Target, an Lrp/AsnC family transcriptional regulator from a Chloroflexota bacterium: MCWLEGVGRGRKVHMRAYVLVGTQGDARQVVQKIRALKGVKEADAVWGPSDVIALVEVDSWQELSDLVAGHMRAIAGVTSTDTRIVL

Starting antibody Fv: VH: QVQLLESGAELARPGASVKLSCKASGYVSKYGETQWVRQRPGQGLEWIGAIDMSTGKTRYSQKFKGKATLTADTSSSTASMQLSSLASEDSAVYYCARTSISYEYWGQGTSVTVSS VL: DIQMTQSPSSLSASLGGKVTITCKANQDVDRFLAWYQHKPGKGPRLLIYYASSLASGISSRFSGSGSGRDYSFSISNLEPEDAATYYCLQWLYTPPTFGGGTKLEIK

Predicted structure:
Amino acid sequence: MCWLEGVGRGRKVHMRAYVLVGTQGDARQVVQKIRALKGVKEADAVWGPSDVIALVEVDSWQELSDLVAGHMRAIAGVTSTDTRIVL
Amino acid sequence: QVQLLESGAELARPGASVKLSCKASGYVSKYGETQWVRQRPGQGLEWIGAIDMSTGKTRYSQKFKGKATLTADTSSSTASMQLSSLASEDSAVYYCARTSISYEYWGQGTSVTVSS
Amino acid sequence: DIQMTQSPSSLSASLGGKVTITCKANQDVDRFLAWYQHKPGKGPRLLIYYASSLASGISSRFSGSGSGRDYSFSISNLEPEDAATYYCLQWLYTPPTFGGGTKLEIK
Repeated sequence: MCWLEGVGRGRKVHMRAYVLVGTQGDARQVVQKIRALKGVKEADAVWGPSDVIALVEVDSWQELSDLVAGHMRAIAGVTSTDTRIVL
Repeated sequence: QVQLLESGAELARPGASVKLSCKASGYVSKYGETQWVRQRPGQGLEWIGAIDMSTGKTRYSQKFKGKATLTADTSSSTASMQLSSLASEDSAVYYCARTSISYEYWGQGTSVTVSS
Repeated sequence: DIQMTQSPSSLSASLGGKVTITCKANQDVDRFLAWYQHKPGKGPRLLIYYASSLASGISSRFSGSGSGRDYSFSISNLEPEDAATYYCLQWLYTPPTFGGGTKLEIK
């Protein structure tokens, strides 16, 4: 369980995730912008059904939502995201 | 509230080295980044570099490669910057910041004075 | 390195008034643009990130806008505590680069 909290303390839960990113236009420009976001450890343009794979590290479910839904999806050229949380 | 505690003022002669530290005094993520910025007298802010607190990976402004060396001790939540081969143009106030998606904390600044 | 041209370099304004500061980048930074407040003897303080997002705990009297190369920052209902130097910062490209700063004095 990646979010096991300390009892009665409200601790953040550290998580790693891969985010599969669909793009429109030049994937290399989108990758550069994804790499600039805080919480993104690596991102690469890839061959396959997704155009970009990003590795992210966050300390809460809210941080993950803010990063992926708030910031990544707001980048011009991002058309979709699919988040896969590391066990 | 988290505070970043920077090391005390430094007086140095040309050619010496100093090591500045930046320690978090509350809970911060072990996986954030520490960034370093300076302000020379009468000048604006300049970005120096950053270190990922979990991996130790660094990024530097080209201007500061060879001048600044960043290190991190995750167990104590302390980041350090060594400034080498000091010259008068290195006299400045040096700030650290601890950053993640959800927060950004700044230190109070450390004055470095290089005098002949 | 990306050059950030910040205008004006200084200004004075009255309590209760509004000021606007601009930054122009020499290439597109696509809203990877922040605004900072800096007072003597203190560390910088993040006000606005991603061009228009208000940082946690920051008054809504501060606002930002812009896209591409052109960005604006405003302070409404000026208070004495707003006297400071303000900086833009682009953070899309390494190295992140600050504008030259705007010193705001409150009359």

The site on the target included helical residues (Q32, K33, A36, E63, L67, H71), strand residues (K41, E57, V58) and loop residues (H14, L37, K38, G39, D59). Antibody residues are labelled heavy or light and numbered sequentially along each chain; all others belong to the target. Every structure and binding effect described here was computed, and none was measured. Each variant was compared with the parent, the best design up to that point.

Heavy S54G, in CDR-H2, had an essentially neutral predicted effect and was not kept. The serine had only grazed target K41 and E57, and glycine made no lasting contact, so the side chain probably contributed little in this parent.

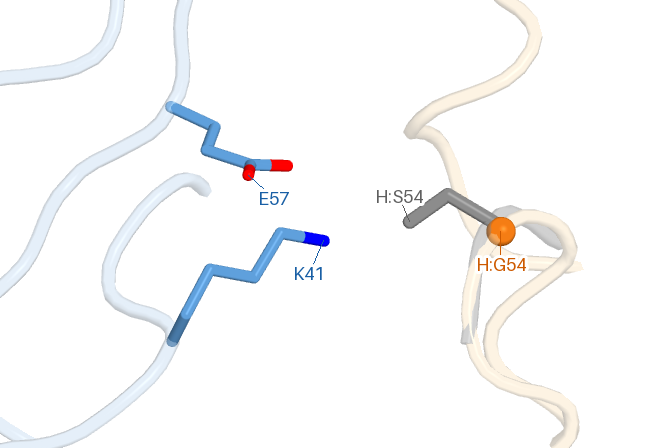
Heavy S54G is shown with the old side chain in gray, the new one in orange, and target K41 and E57 in blue. Only one of the repeated predictions is pictured each time, with dashes for its possible hydrogen bonds; the text goes by what most predictions agree on, which may be fewer bonds.

Heavy E104K, in CDR-H3, had a strongly negative predicted effect and was discarded. The glutamate had formed a salt bridge with target K38. The variant could not be placed reliably on the target, but the charge reversal plausibly turned an attraction into a repulsion.

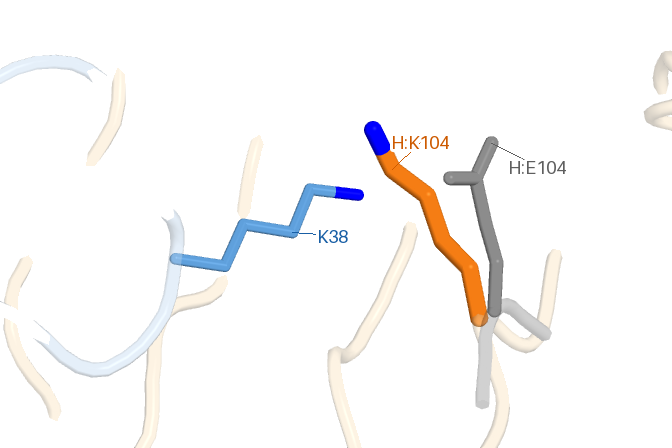
Heavy E104K is overlaid on the parent's pose beside target K38.

For heavy Y27I, heavy I101A and light Y49F together, the predicted effect was negative, and the parent stayed. Heavy Y27 had rested against target K12, and light Y49, a framework residue, against H71. Heavy I101 had reached from CDR-H3 to K38, G39, V58, E63 and L67. Alanine would cover much less of that surface, but the new pose was uncertain and no single edit could be blamed.

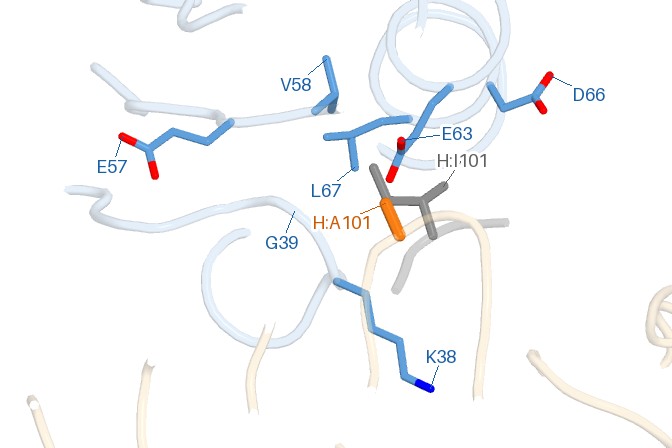
Heavy I101A is shown with target K38, G39, E57, V58, E63, D66 and L67.

Light L92F, in CDR-L3, gave a negative predicted effect and was dropped. The leucine had lain against target K33. A rigid aromatic ring may have been too bulky beside that helix, although no dependable pose was available to confirm it.

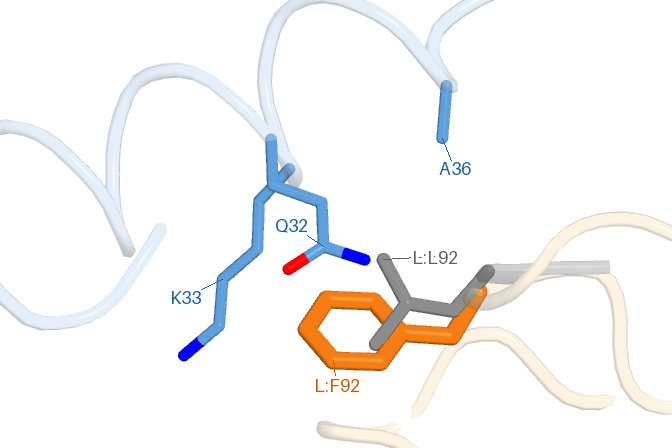
Light L92F is overlaid on the parent's pose near target Q32, K33 and A36.

The predicted effect of light F32I, in CDR-L1, was strongly negative, so phenylalanine was retained. Its ring had covered target K33, A36 and L37. The variant's placement was unresolved, but a smaller, branched side chain probably could not span the same patch.

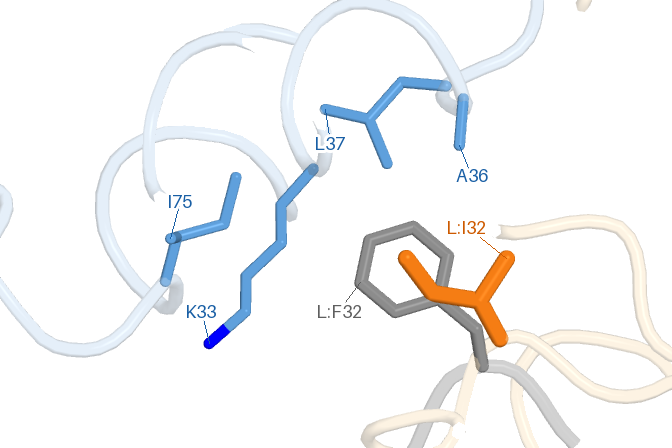
Light F32I is shown with target K33, A36, L37 and I75.

Heavy Y31N, in CDR-H1, had a positive predicted effect, and this variant became the parent. Tyrosine had leaned on target H14, whereas asparagine sat against E57, and the backbone hydrogen bond to K41 survived. A compact polar amide may have suited these charged strand residues better than a large ring.

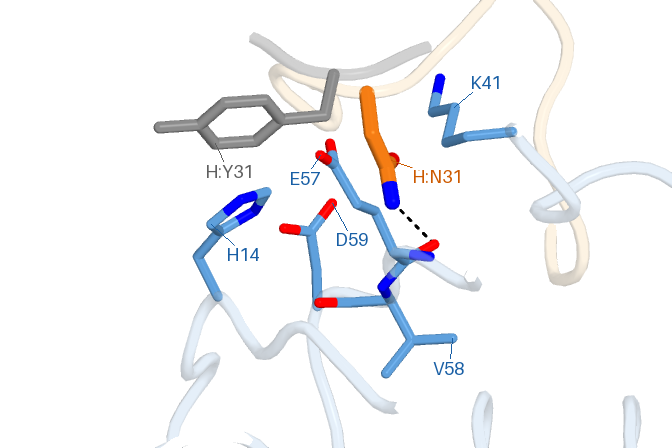
Heavy Y31N is shown with target H14, K41, E57, V58 and D59.

Combining heavy I101V, light Y50R and light W91F produced a strongly negative predicted effect, and the variant was set aside. In the parent, heavy I101 made its broad contact around target E63 and L67, light Y50 skimmed A74 and I75, and light W91 just reached A36. Without a reliable pose for the variant, the contacts did not reveal which edit was responsible.

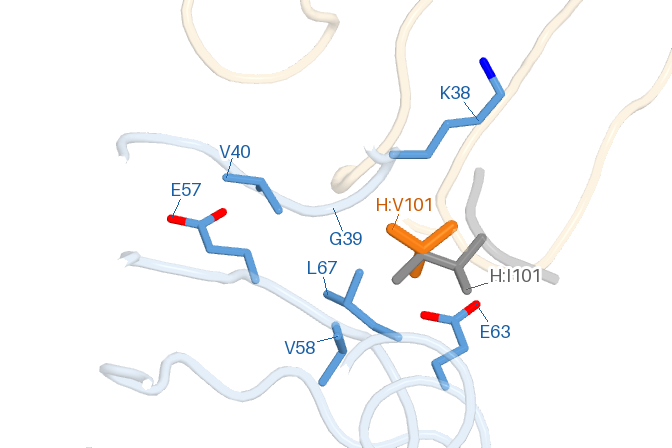
Heavy I101V is overlaid on the parent's pose with target K38, G39, V40, E57, V58, E63 and L67.

With heavy S54T, the predicted effect was negligible and the parent was unchanged. Threonine brushed only target E57, where serine had also brushed K41. The backbone hydrogen bond between heavy N31 and K41 disappeared without an evident net cost.

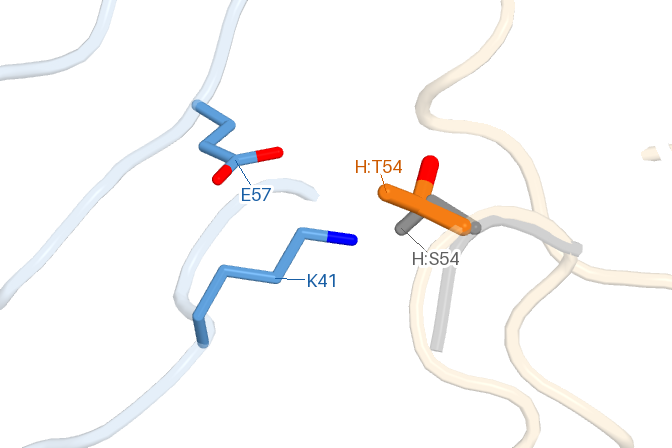
Heavy S54T is shown beside target K41 and E57.

Heavy S100R, heavy I101Y and light F32Y jointly had a negative predicted effect and were not adopted. Heavy R100 formed a salt bridge with target D59, replacing faint contacts with K38 and E63. Heavy Y101 left G39 and V58, reached D66, and hydrogen-bonded to H71 and the L67 backbone. Light Y32 kept the ring's contacts and added a hydrogen bond to the K33 backbone, while light Y50 settled against H71 and light W91 against A36. However, heavy Y27 lost K12 and heavy S29 lost its hydrogen bond to D59. These losses, or the cost of burying larger polar groups, may have outweighed the gains.

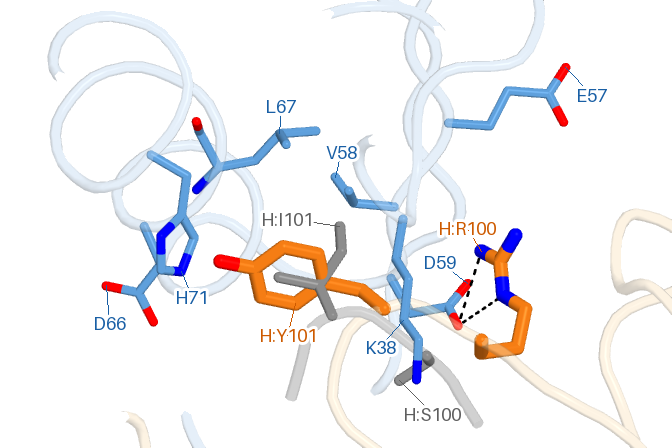
Heavy I101Y and heavy S100R are shown with target K38, E57, V58, D59, D66, L67 and H71.

For heavy I101V, light Y50R and light P96E, the predicted effect was positive, and all three were carried forward. Heavy V101 kept only target E63 and L67 from the isoleucine's footprint. Light R50, in CDR-L2, exchanged glancing contacts with A74 and I75 for a hydrogen bond to the H71 backbone. Light E96, in CDR-L3, just reached K38, whereas proline had made no stable contact. Elsewhere, light D30 gained a hydrogen bond to the A76 backbone and heavy E33 a salt bridge with K38, although the like-charged heavy R59 also came near that lysine.

A more acidic setting for K38 may have helped. The valine and arginine edits had fared badly alongside light W91F, which suggested that losing the tryptophan was costly, that gaining the glutamate was useful, or both.

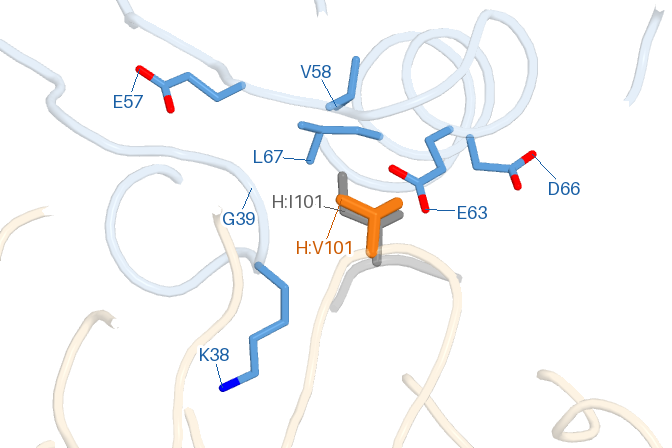
Heavy I101V is shown with target K38, G39, E57, V58, E63, D66 and L67.

Light A55G, in CDR-L2, was about neutral in its predicted effect and was not retained. Consistent with this, neither alanine nor glycine engaged the target in any sustained way.

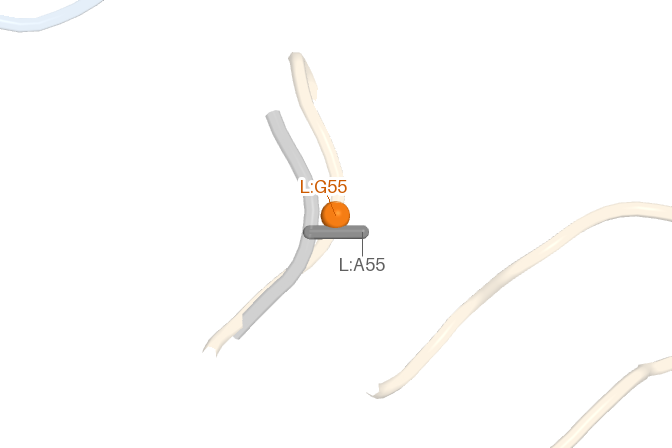
Light A55G is shown with no target residue near enough to draw.

Light F32I, now made in the updated parent, had a strongly negative predicted effect and was rejected. Phenylalanine had spanned target K33, A36, L37 and I75, while isoleucine only grazed K33 and A36. Light W91 moved from L37 to A36 and light R50 came to rest on H71, but hydrogen bonds from heavy N31 to H14 and from light D30 to the A76 backbone were lost. The flat ring appeared both to cover a largely nonpolar patch and to steady other contacts.

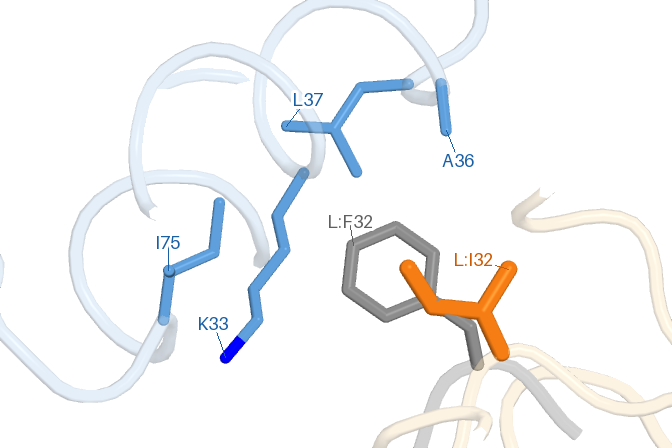
Light F32I is shown against target K33, A36, L37 and I75.

Pairing light D30L with light Y93T gave a strongly negative predicted effect, leaving the parent in place. Light D30 had lain along target K33, forming a salt bridge with it and a hydrogen bond to the A76 backbone, and light Y93 had rested on Q32. A leucine side chain can make neither polar bond, and threonine has less reach than tyrosine. Either loss could have mattered, and the variant's pose was uncertain.

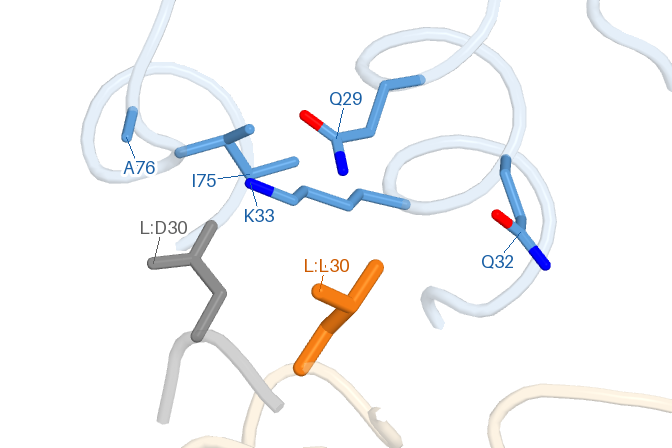
Light D30L is shown with target Q29, Q32, K33, I75 and A76.

Pairing light V29I with light L92V gave a positive predicted effect, and both edits entered the parent. Light position 29 had no steady contact before or after, and light V92 met target K33 as leucine had. Heavy K30 gained contact with H14, and light D30 fitted more closely against A76. A subtle adjustment of the loops may have been responsible, but the direct contacts did not explain the gain or separate the edits.

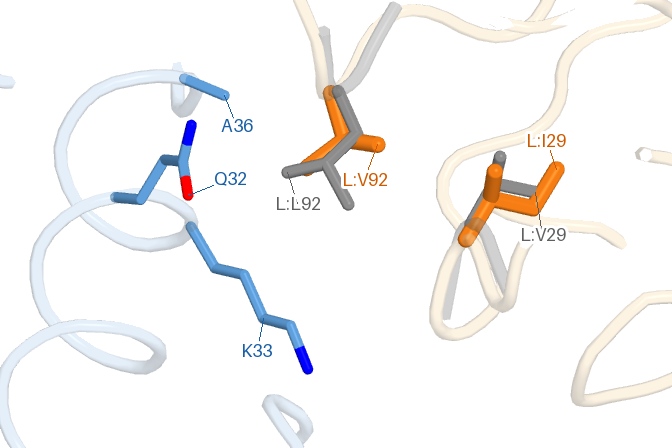
Light L92V and light V29I are shown with target Q32, K33 and A36.

The predicted effect of heavy D52E with heavy S54R, both in CDR-H2, was strongly negative, and neither was kept. The parent held target K41 through a salt bridge from heavy D52 and a hydrogen bond from heavy S54. Neither replacement maintained a target contact. The pose shifted, separating heavy K30 from H14, heavy V101 from L67 and light Y93 from Q32. The longer acid may have misplaced its charge, or the arginine may have crowded and repelled K41.

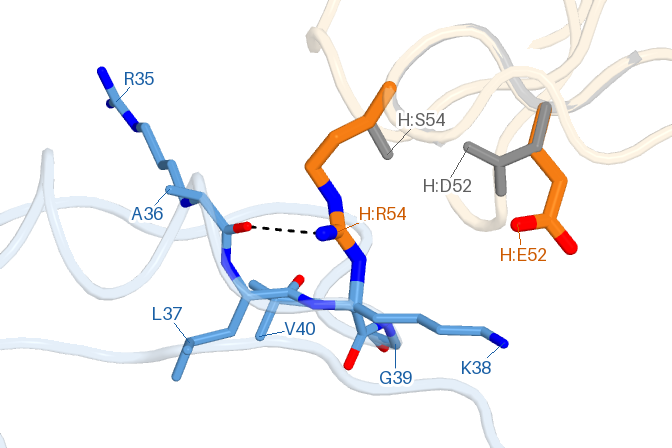
Heavy S54R and heavy D52E are shown with the parent overlaid on the new pose, near target R35, A36, L37, K38, G39 and V40.

The best design carried heavy Y31N and I101V with light V29I, Y50R, L92V and P96E. Relative to the start, their combined predicted effect was strongly positive, and the interface was modelled with confidence.

Final design: VH: QVQLLESGAELARPGASVKLSCKASGYVSKNGETQWVRQRPGQGLEWIGAIDMSTGKTRYSQKFKGKATLTADTSSSTASMQLSSLASEDSAVYYCARTSVSYEYWGQGTSVTVSS VL: DIQMTQSPSSLSASLGGKVTITCKANQDIDRFLAWYQHKPGKGPRLLIYRASSLASGISSRFSGSGSGRDYSFSISNLEPEDAATYYCLQWVYTPETFGGGTKLEIK

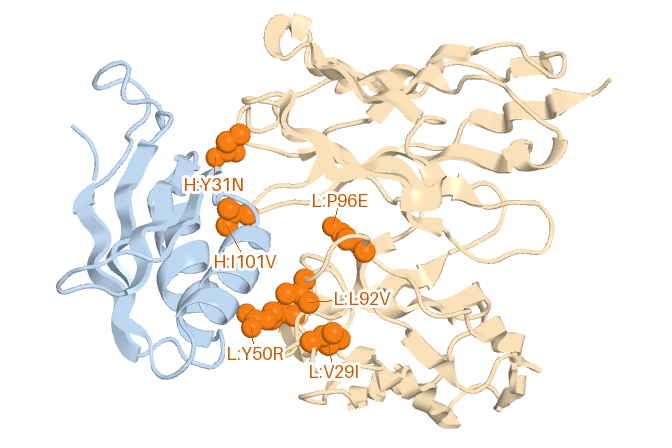
The final complex is shown with the target in pale blue, the binder in pale orange and the side chains that differ from the start as orange spheres.

Overall, the predictions favored acidic side chains facing the target's lysines: light D30 at K33, heavy D52 at K41 and heavy E33 at K38, which heavy E104 had engaged at the start. They favored phenylalanine at light 32 over A36, L37 and I75, with aromatic light W91, Y93 and Y49 retained against target L37, Q32 and H71, respectively. Small polar residues suited the charged surface, with heavy N31 at E57, heavy S29 at D59 and heavy S102 at E63. Valines at heavy 101 and light 92, along with light I29, R50 and E96, were favored only as parts of combinations.

The predictions argued against lysine at heavy 104, isoleucine at light 32 and phenylalanine at light 92. From combined edits, they also cautioned against removing the acid at light 30, shrinking light W91, placing alanine or tyrosine at heavy 101, and putting long side chains beside target K41.